# Antibody interface with the putative comE operon protein 1

A loop tyrosine, next in sequence to a proline, was the landmark of this site on the putative comE operon protein 1 from Oceanococcus atlanticus. Nearby helices supplied a mixture of charged, polar and hydrophobic side chains. The binder was an antibody Fv with a heavy chain (HC) and a light chain (LC).

Target: MLLAVLIHTWVWAAPVNINTASRERLDEELSGIGSVLADRIVRYREAHGPFRSPDEIQNVPYIGVKTFEKNRQRIQVQD

Starting Fv: VH: EVQLVESGGGLVKPGGSLKLSCAASGFTFSSHYMSWVRQTPEKRLEWVAMINPVTGFPYYPDSVKGRFTISRDNAKNTLYLQMSSLRSEDTAMYYCARNTEDGALDYWGQGTLVTVSS VL: DIQMTQSPASQSASLGESVTITCLASQTILYVLAWYQQKPGKSPQLLIYAASNLADGVPSRFSGSGSGTKFSFKISSLQAEDFVSYYCQQNLHGIITFGGGTKLEIK

In silico complex, binder last:
């Protein structure tokens, strides 16, 4: 019981690596990121190289401060 | 009322340089993506640059990448386009435009004419 | 780059008729498409954004539809001021491209 609760809590809080996550996972996992913005994330990293910091996601067209802040604790650029 | 006023166009020889300015008023300039769009003598519309309002990150098509530089001065409510290595196909009316979150251009200036001719 | 093929390049019509202009994208642009009107000697003006939404102050006789690769723009009950040029535009991922334009002429 206690171990299962800790595992479930950890899984629910798991970060998303925006350099490696698929378009589908970005869409599903990040709040306020739908199919258009998820596609823009993937195309940005293909065109400009990997994100160097989580806040660089704001260079993706129309991912702004509110969307970044909603996802700040989940976004990572390295595992 | 939203106003965008371009200036700095003129006649320039191939290989030359020119810097365009766009004075913005009537809105919070620092919160908007801004673009430069040109219209050729054949009436084709071609986007040439866009700039992020917060980070200043620029976006360009391949046709001008490396030759054009978009920049902004949020304190002066001014957008710039530095053009270099100009070619005859860069001859156009250059418009400053405001981007929306939906990827459209909701306000355009009157344009400034750039003519590249030998 | 995403190419936008706009058709027809020109079209004649009479007052009160309806016309439809199309844009085809070379790859999916989801719904990220806008339509512009340009009167002679003036800069373009936004009519439709996100494929189907009217911009502020645009009359309801203008409409847009479509998603993916095929988009339509319709003017119902043509008025004299509508006989000008129209352009589509996509902006899926920060690289903007326009259709070649359609000139609408009065018959």
């Amino acid at each position: 019981m206690l171990l299962a609760v800790l595992i479930h809590t950890w899984v629910w809080a798991a970060p998303v690596n925006i350099n490696t996550a698929s378009r589908e996972r970005l869409d599903e996992e990040l709040s306020g990121i739908g199919s258009v913005l998820a596609d823009r994330i993937v195309r940005y990293r293909e065109a400009h190289g990997p994100f160097r910091s989580p806040d660089e996601i704001q260079n993706v067209p129309y991912i702004g401060v509110k969307t970044f802040e909603k996802n700040r604790q989940r976004i990572q650029v390295q595992d | 009322e939203v106003q965008l006023v371009e200036s700095g166009g003129g006649l320039v020889k191939p290989g030359g340089s020119l810097k365009l300015s766009c004075a913005a008023s009537g809105f919070t300039f620092s919160s908007h993506y801004m673009s430069w769009v040109r219209q050729t003598p054949e009436k084709r519309l071609e986007w040439v640059a866009m700039i992020n309002p917060v980070t200043g990150f620029p976006y360009y098509p391949d046709s001008v990448k490396g030759r054009f530089t978009i920049s902004r001065d949020n304190a002066k409510n001014t957008l710039y386009l530095q053009m270099s290595s100009l070619r005859s196909e860069d001859t156009a009316m250059y418009y400053c435009a405001r981007n929306t979150e939906d990827g459209a251009l909701d306000y355009w200036g009157q344009g400034t004419l750039v003519t590249v001719s030998s | 780059d995403i190419q936008m093929t706009q058709s027809p390049a020109s079209q004649s019509a009479s007052l009160g008729e309806s016309v439809t202009i199309t844009c085809l994208a070379s790859q999916t642009i989801l719904y990220v498409l806008a339509w512009y009107q340009q009167k002679p000697g003036k800069s373009p003006q936004l009519l439709i954004y996100a494929a189907s939404n009217l911009a502020d102050g645009v009359p309801s006789r203008f409409s847009g539809s479509g998603s993916g690769t095929k988009f339509s723009f319709k003017i119902s009950s043509l008025q004299a001021e509508d006989f000008v040029s129209y352009y589509c535009q996509q902006n899926l991922h920060g690289i903007i491209t326009f259709g070649g334009g359609t000139k609408l002429e009065i018959k």

All structures and outcomes here were computed from a structural model, so they are plausible predictions that no experiment has checked. Numbering runs sequentially along each chain, without an antibody scheme, and binder residues carry an HC or LC label. Each candidate was made from the working design, the best so far, and compared with it.

## CDR-L3 and the target helices

LC G94M was predicted to improve binding and was kept. The CDR-L3 glycine had only grazed target P61, whereas methionine packed against target Y44, H48 and P61. Its neighbour LC H93 also gained a hydrogen bond to target R43. A flexible, nonpolar side chain probably suited this cluster of rings by filling space that glycine left empty.

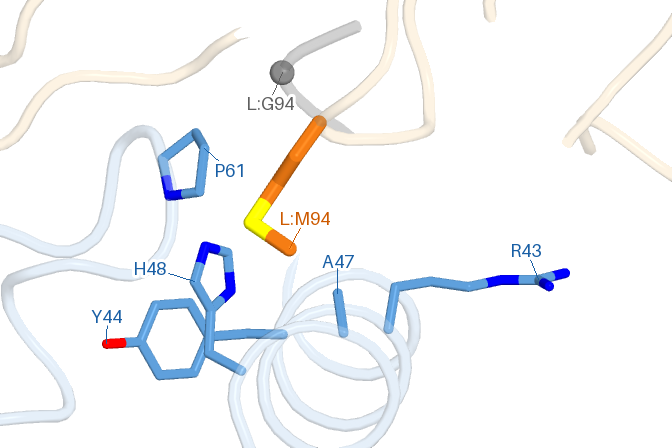
LC G94M, with the old residue in gray, the new side chain in orange, and target R43, Y44, H48 and P61 in blue. Throughout, dashed lines are the polar contacts of just the one model drawn; the text counts only contacts that most of the models share.

HC T100I with LC L92T ranked worse and was dropped. HC residue 100 kept its backbone hydrogen bond to target Y62. LC L92 had rested against target V36 and D39 and bonded to R40 through its backbone, but threonine only brushed D39 and R40. The bonds from LC Q27 to target R43 and LC N91 to target R40 also disappeared. This suggested that the short, branched threonine fitted the helix poorly, although neither mutation was tested alone.

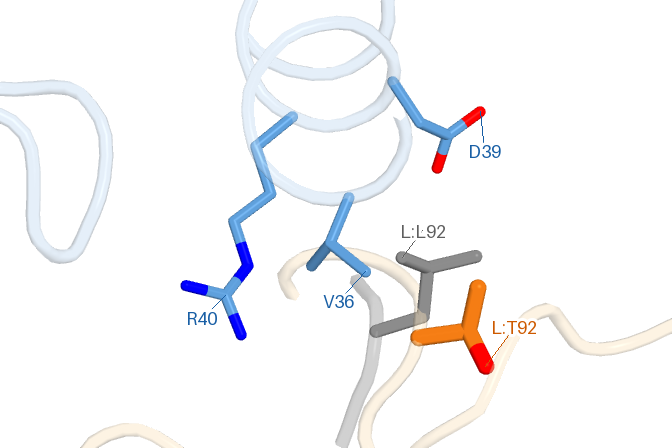
LC L92T beside target V36, D39 and R40.

Computed binding went up with HC L105F plus LC L92M, and both entered the working design. Methionine preserved the leucine's contacts with target V36, D39 and R40. HC residue 105, in CDR-H3, had no stable target contact before or after, while HC T55 gained packing against target Q58. These small changes did not establish which mutation helped, or why.

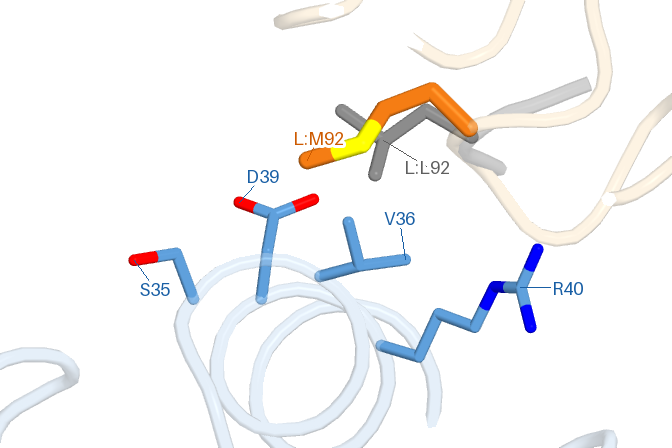
LC L92M with target S35, V36, D39 and R40.

## CDR-H1, CDR-H2 and the light-chain flank

HC N52I/Y59F underperformed in silico and was set aside. In CDR-H2, HC N52 and Y59 had formed hydrogen bonds to the backbone of target Q58 and N59, respectively. Isoleucine instead lay against target N59 and phenylalanine against target H48 and P61, while HC T55 lost its packing on target Q58. Nonpolar contact apparently could not make up for leaving the target backbone without these partners.

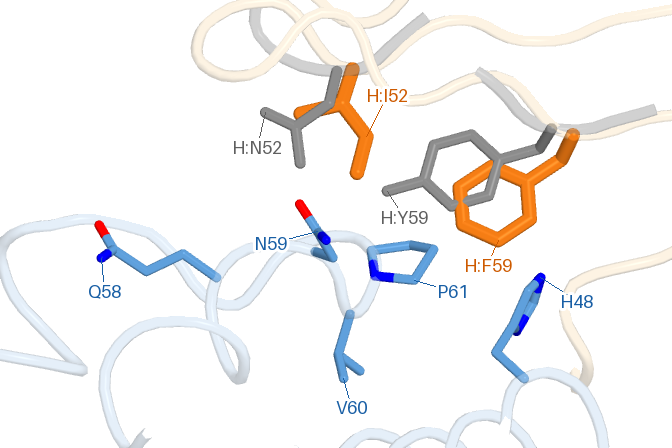
HC N52I/Y59F near target H48, Q58, N59 and P61.

HC F57Y/Y59D with LC V32I/M92T was expected to reduce affinity sharply and was discarded. HC F57 had covered target Y44, H48 and N59, and HC Y59 had engaged target N59 and P61. Both LC residues had touched target V36. The mutant could not be placed reliably on the target, so there were no new contacts to interpret and no single mutation could be blamed.

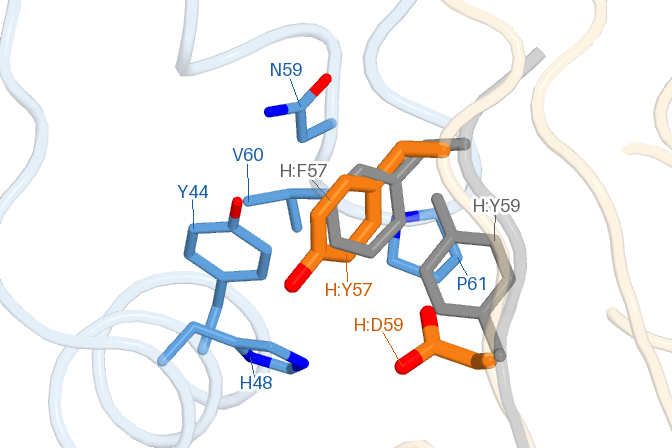
HC F57Y/Y59D, shown with target Y44, H48, N59 and P61.

HC Y33F/V54T ranked worse, leaving the working design unchanged. In CDR-H1, phenylalanine still packed against target P61 and Y62, but without the tyrosine hydroxyl it lost the hydrogen bond to the Y62 backbone. HC V54 had only skimmed target Q58 and V65, and threonine made no lasting contact. The missing bond was the likelier cause, though the pair did not isolate it.

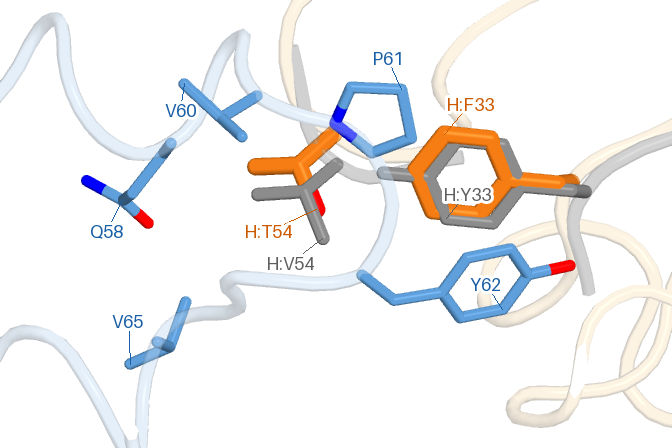
HC Y33F/V54T alongside target Q58, P61, Y62 and V65.

With HC Y33F/Y59H, computed binding went down steeply, and the candidate was rejected. Both new rings still met target P61, and HC F33 also met target Y62. However, the hydrogen bonds to the backbone of target Y62 and N59 were gone, as was the packing of HC T55 on target Q58. Rings alone seemed insufficient to hold this loop.

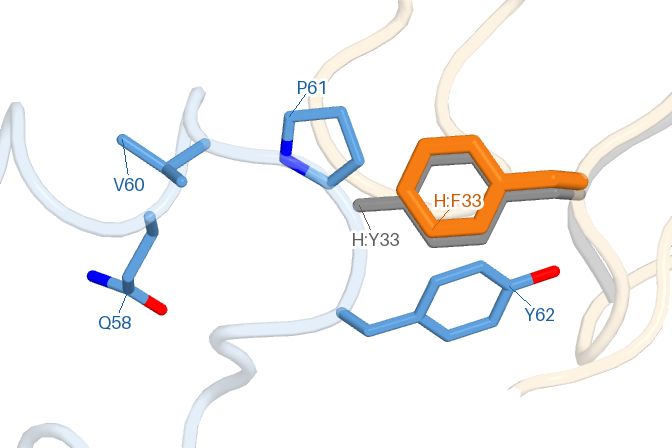
HC Y33F next to target Q58, V60, P61 and Y62.

HC N52H with LC V32M was predicted to impair binding and was not kept. Histidine retained the bond to the target Q58 backbone, and methionine in CDR-L1 retained packing against target V36. The only loss was the packing between HC T55 and target Q58. The larger side chains may have fitted less comfortably, but the contacts explained little.

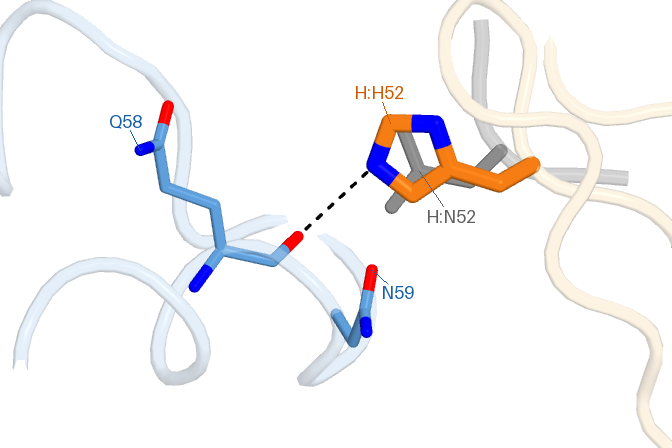
HC N52H with target Q58 and N59.

LC V32Y/N91Q underperformed the working design in silico and was dropped. Tyrosine still lay against target V36, but LC residue 91 lost its backbone hydrogen bond to target R40. LC L30 also came away from target S35 and V36, and HC M50 from target P61. Losses beyond the mutated positions suggested that the added bulk had shifted the fit.

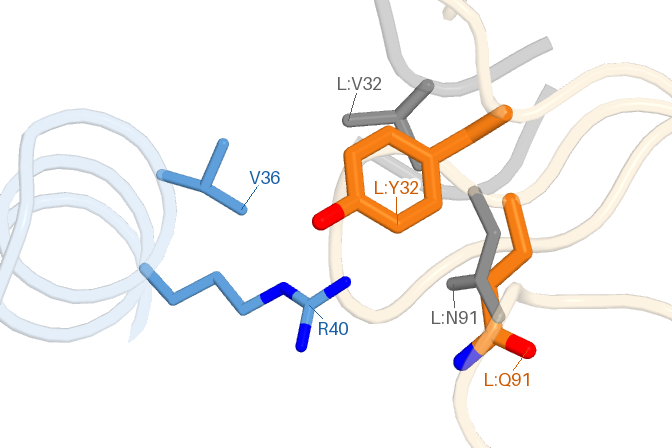
LC V32Y/N91Q beside target V36 and R40.

## CDR-H3, the rim and the target arginines

HC P58K/N99D was expected to enhance affinity and became part of the working design. Neither proline nor lysine at HC position 58 held a target contact, and aspartate in CDR-H3 touched target Y62 as lightly as asparagine had. Direct contacts therefore did not explain the gain. Altered loop flexibility or charge was a possible cause.

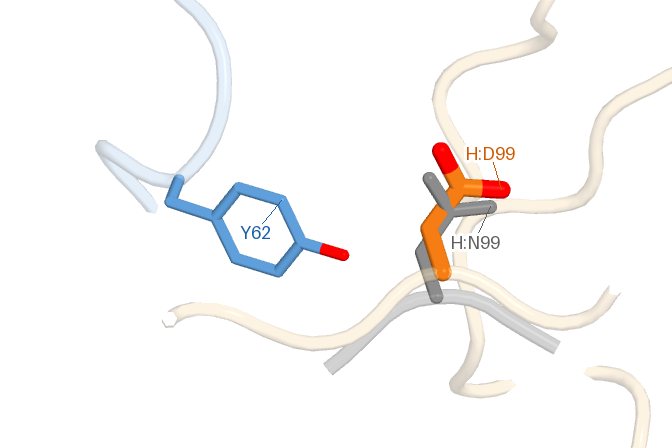
HC N99D near target Y62.

LC Q27M left computed binding about level, so glutamine stayed. Its CDR-L1 hydrogen bond to target R43 vanished, and methionine found no consistent contact in its place. That bond probably contributed little, as is common where water can replace a polar partner.

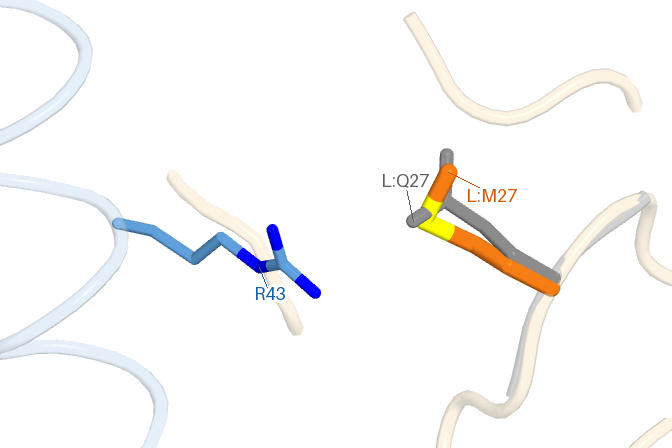
LC Q27M and target R43.

HC K58P/D99N with LC N91D/M94G ranked worse and was not adopted. LC D91 kept the backbone bond to target R40 and added a salt bridge to it. Glycine at LC position 94 gave up packing against target Y44 and P61, and HC T55 lost packing against target N59. Contacts at the two mutated HC positions were unchanged. Undoing three accepted mutations probably outweighed any benefit of the salt bridge, whose own value remained unknown.

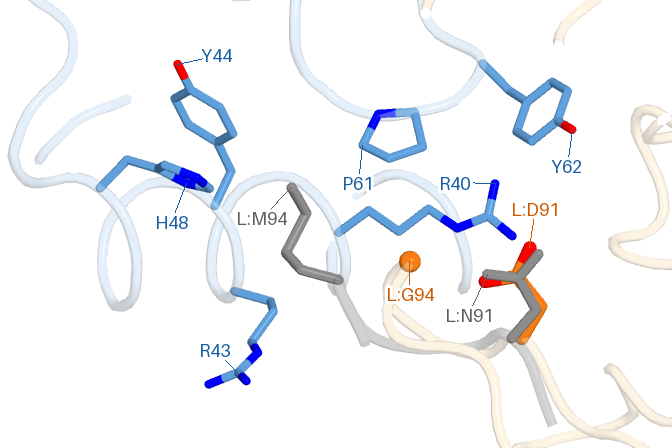
LC N91D/M94G among target R40, Y44, H48 and P61.

## CDR-H2 along the target backbone

HC T55S/Y59R was predicted to impair binding severely and was discarded. HC T55 had packed against target Q58 and N59 and hydrogen-bonded to N59, while HC Y59 had held the target N59 backbone and P61. Serine removed a methyl group, and arginine replaced a ring with a flexible, charged chain. No dependable bound arrangement emerged, leaving their separate effects unresolved.

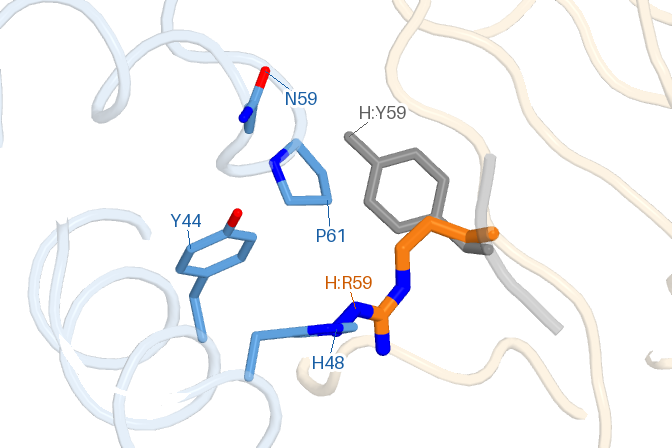
HC Y59R, shown with target Y44, H48, N59 and P61.

HC N52T/Y59L ranked far worse and was rejected. Both hydrogen bonds to the backbone of target Q58 and N59 were lost, although leucine still reached target P61. HC Y33 gained a bond to the target I63 backbone, and HC D99 took over contact with target Y62 from HC T100 and E101. HC T55 stopped packing against target N59. The rearrangement apparently did not compensate for the weakened CDR-H2 contacts.

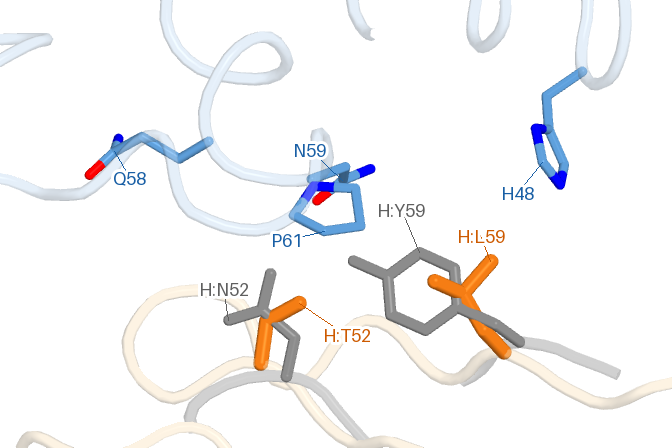
HC N52T/Y59L near target H48, Q58, N59 and P61.

HC Y59F alone sent computed binding sharply down, so tyrosine was retained. Phenylalanine packed against target H48 and P61 but could not bond to the target N59 backbone, and HC T55 lost its packing on N59. Because only a hydroxyl was removed, this was the clearest evidence that the group mattered. The earlier HC N52I/Y59F pair had suffered less, but against a different working design.

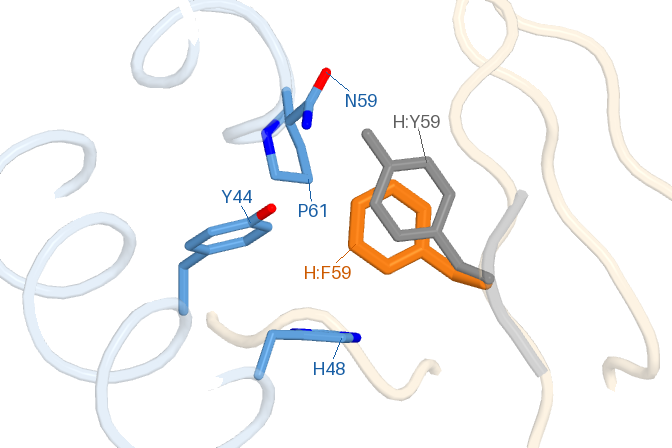
HC Y59F beside target Y44, H48, N59 and P61.

HC N52R was expected to reduce affinity greatly and was set aside. Arginine kept the bond to the target Q58 backbone and added one to that of I63, while HC D99 and LC N91 gained bonds to target Y62. However, HC T55 lost both its packing on target Q58 and N59 and its bond to N59. The long side chain probably displaced this neighbour, at a cost the extra bonds did not repay.

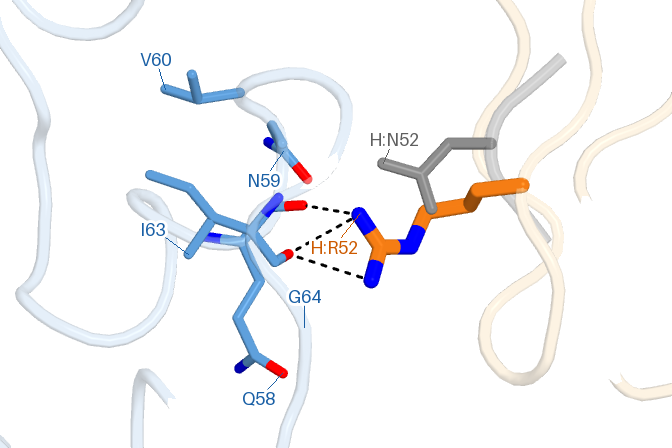
HC N52R with target Q58, N59, I63 and G64.

## CDR-H3 around target Y62

HC T100K/E101N with LC S52N/M92L outperformed the working design in silico and replaced it. HC residue 100 lost its backbone bond to target Y62, and HC residue 101 went from packing against that tyrosine to grazing it. Instead, HC D99 packed against and hydrogen-bonded to target Y62, and the HC G103 backbone bonded to it too.

The restored LC L92 kept the packing on target V36 and D39 and recovered a backbone bond to R40 that methionine had by then lost. LC residue 52, in CDR-L2, made no stable contact in either form. A better seat for target Y62 was a plausible explanation, but no mutation was isolated.

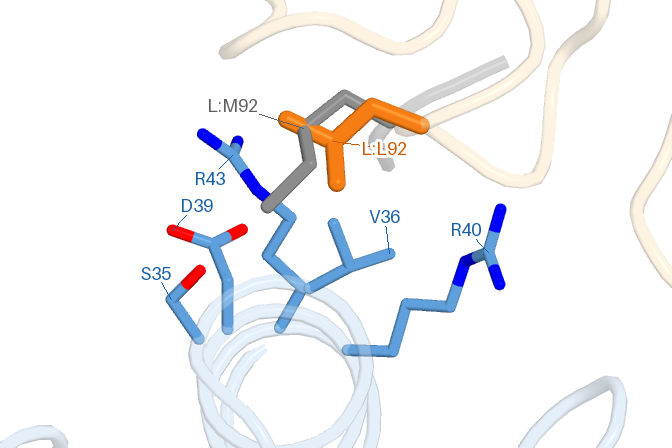
LC M92L alongside target V36, D39, R40 and R43.

## The whole interface

That candidate was the best overall. It ranked far better than the starting Fv, and its interface was predicted with confidence. It carried HC P58K/N99D/T100K/E101N/L105F and LC S52N/G94M.

Final Fv: VH: EVQLVESGGGLVKPGGSLKLSCAASGFTFSSHYMSWVRQTPEKRLEWVAMINPVTGFKYYPDSVKGRFTISRDNAKNTLYLQMSSLRSEDTAMYYCARDKNDGAFDYWGQGTLVTVSS VL: DIQMTQSPASQSASLGESVTITCLASQTILYVLAWYQQKPGKSPQLLIYAANNLADGVPSRFSGSGSGTKFSFKISSLQAEDFVSYYCQQNLHMIITFGGGTKLEIK

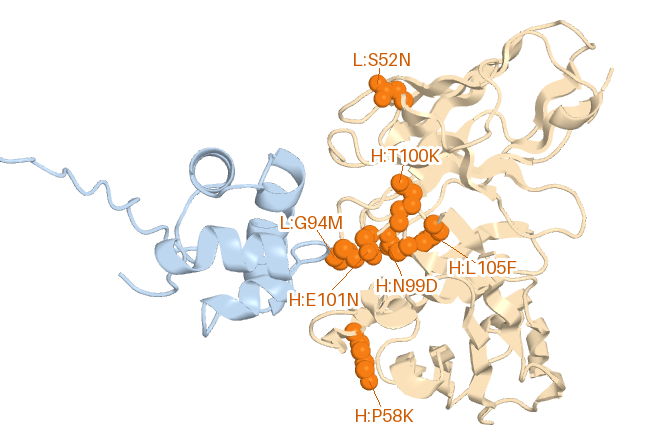
The final complex, with the target in pale blue, the binder in pale orange and side chains that differ from the start as orange spheres.

The predictions favored a binder that combined packing with hydrogen bonds to the target backbone from Q58 to Y62. Tyrosine at HC 59 had the firmest support. Asparagine at HC 52 suited the space beside HC T55, and tyrosine at HC 33 appeared preferable to phenylalanine, though only paired mutations tested it. In the final model, HC F57 covered target Y44 and H48, while HC D99 and the HC G103 backbone offered polar partners to target Y62.

On the light chain, the predictions favored methionine over glycine at LC 94, next to target P61, and leucine or methionine at LC 92, against target V36 and D39. LC L30, Y31 and V32 gave target V36 a hydrophobic surface, and the backbones of LC 91 and 92 held target R40. The bond from LC Q27 to target R43 appeared dispensable. The changes the predictions disfavored were loss of the hydroxyl at HC 59, extra bulk at HC 52 and, on weaker evidence from combined mutations, threonine at LC 92 or larger side chains at LC 32.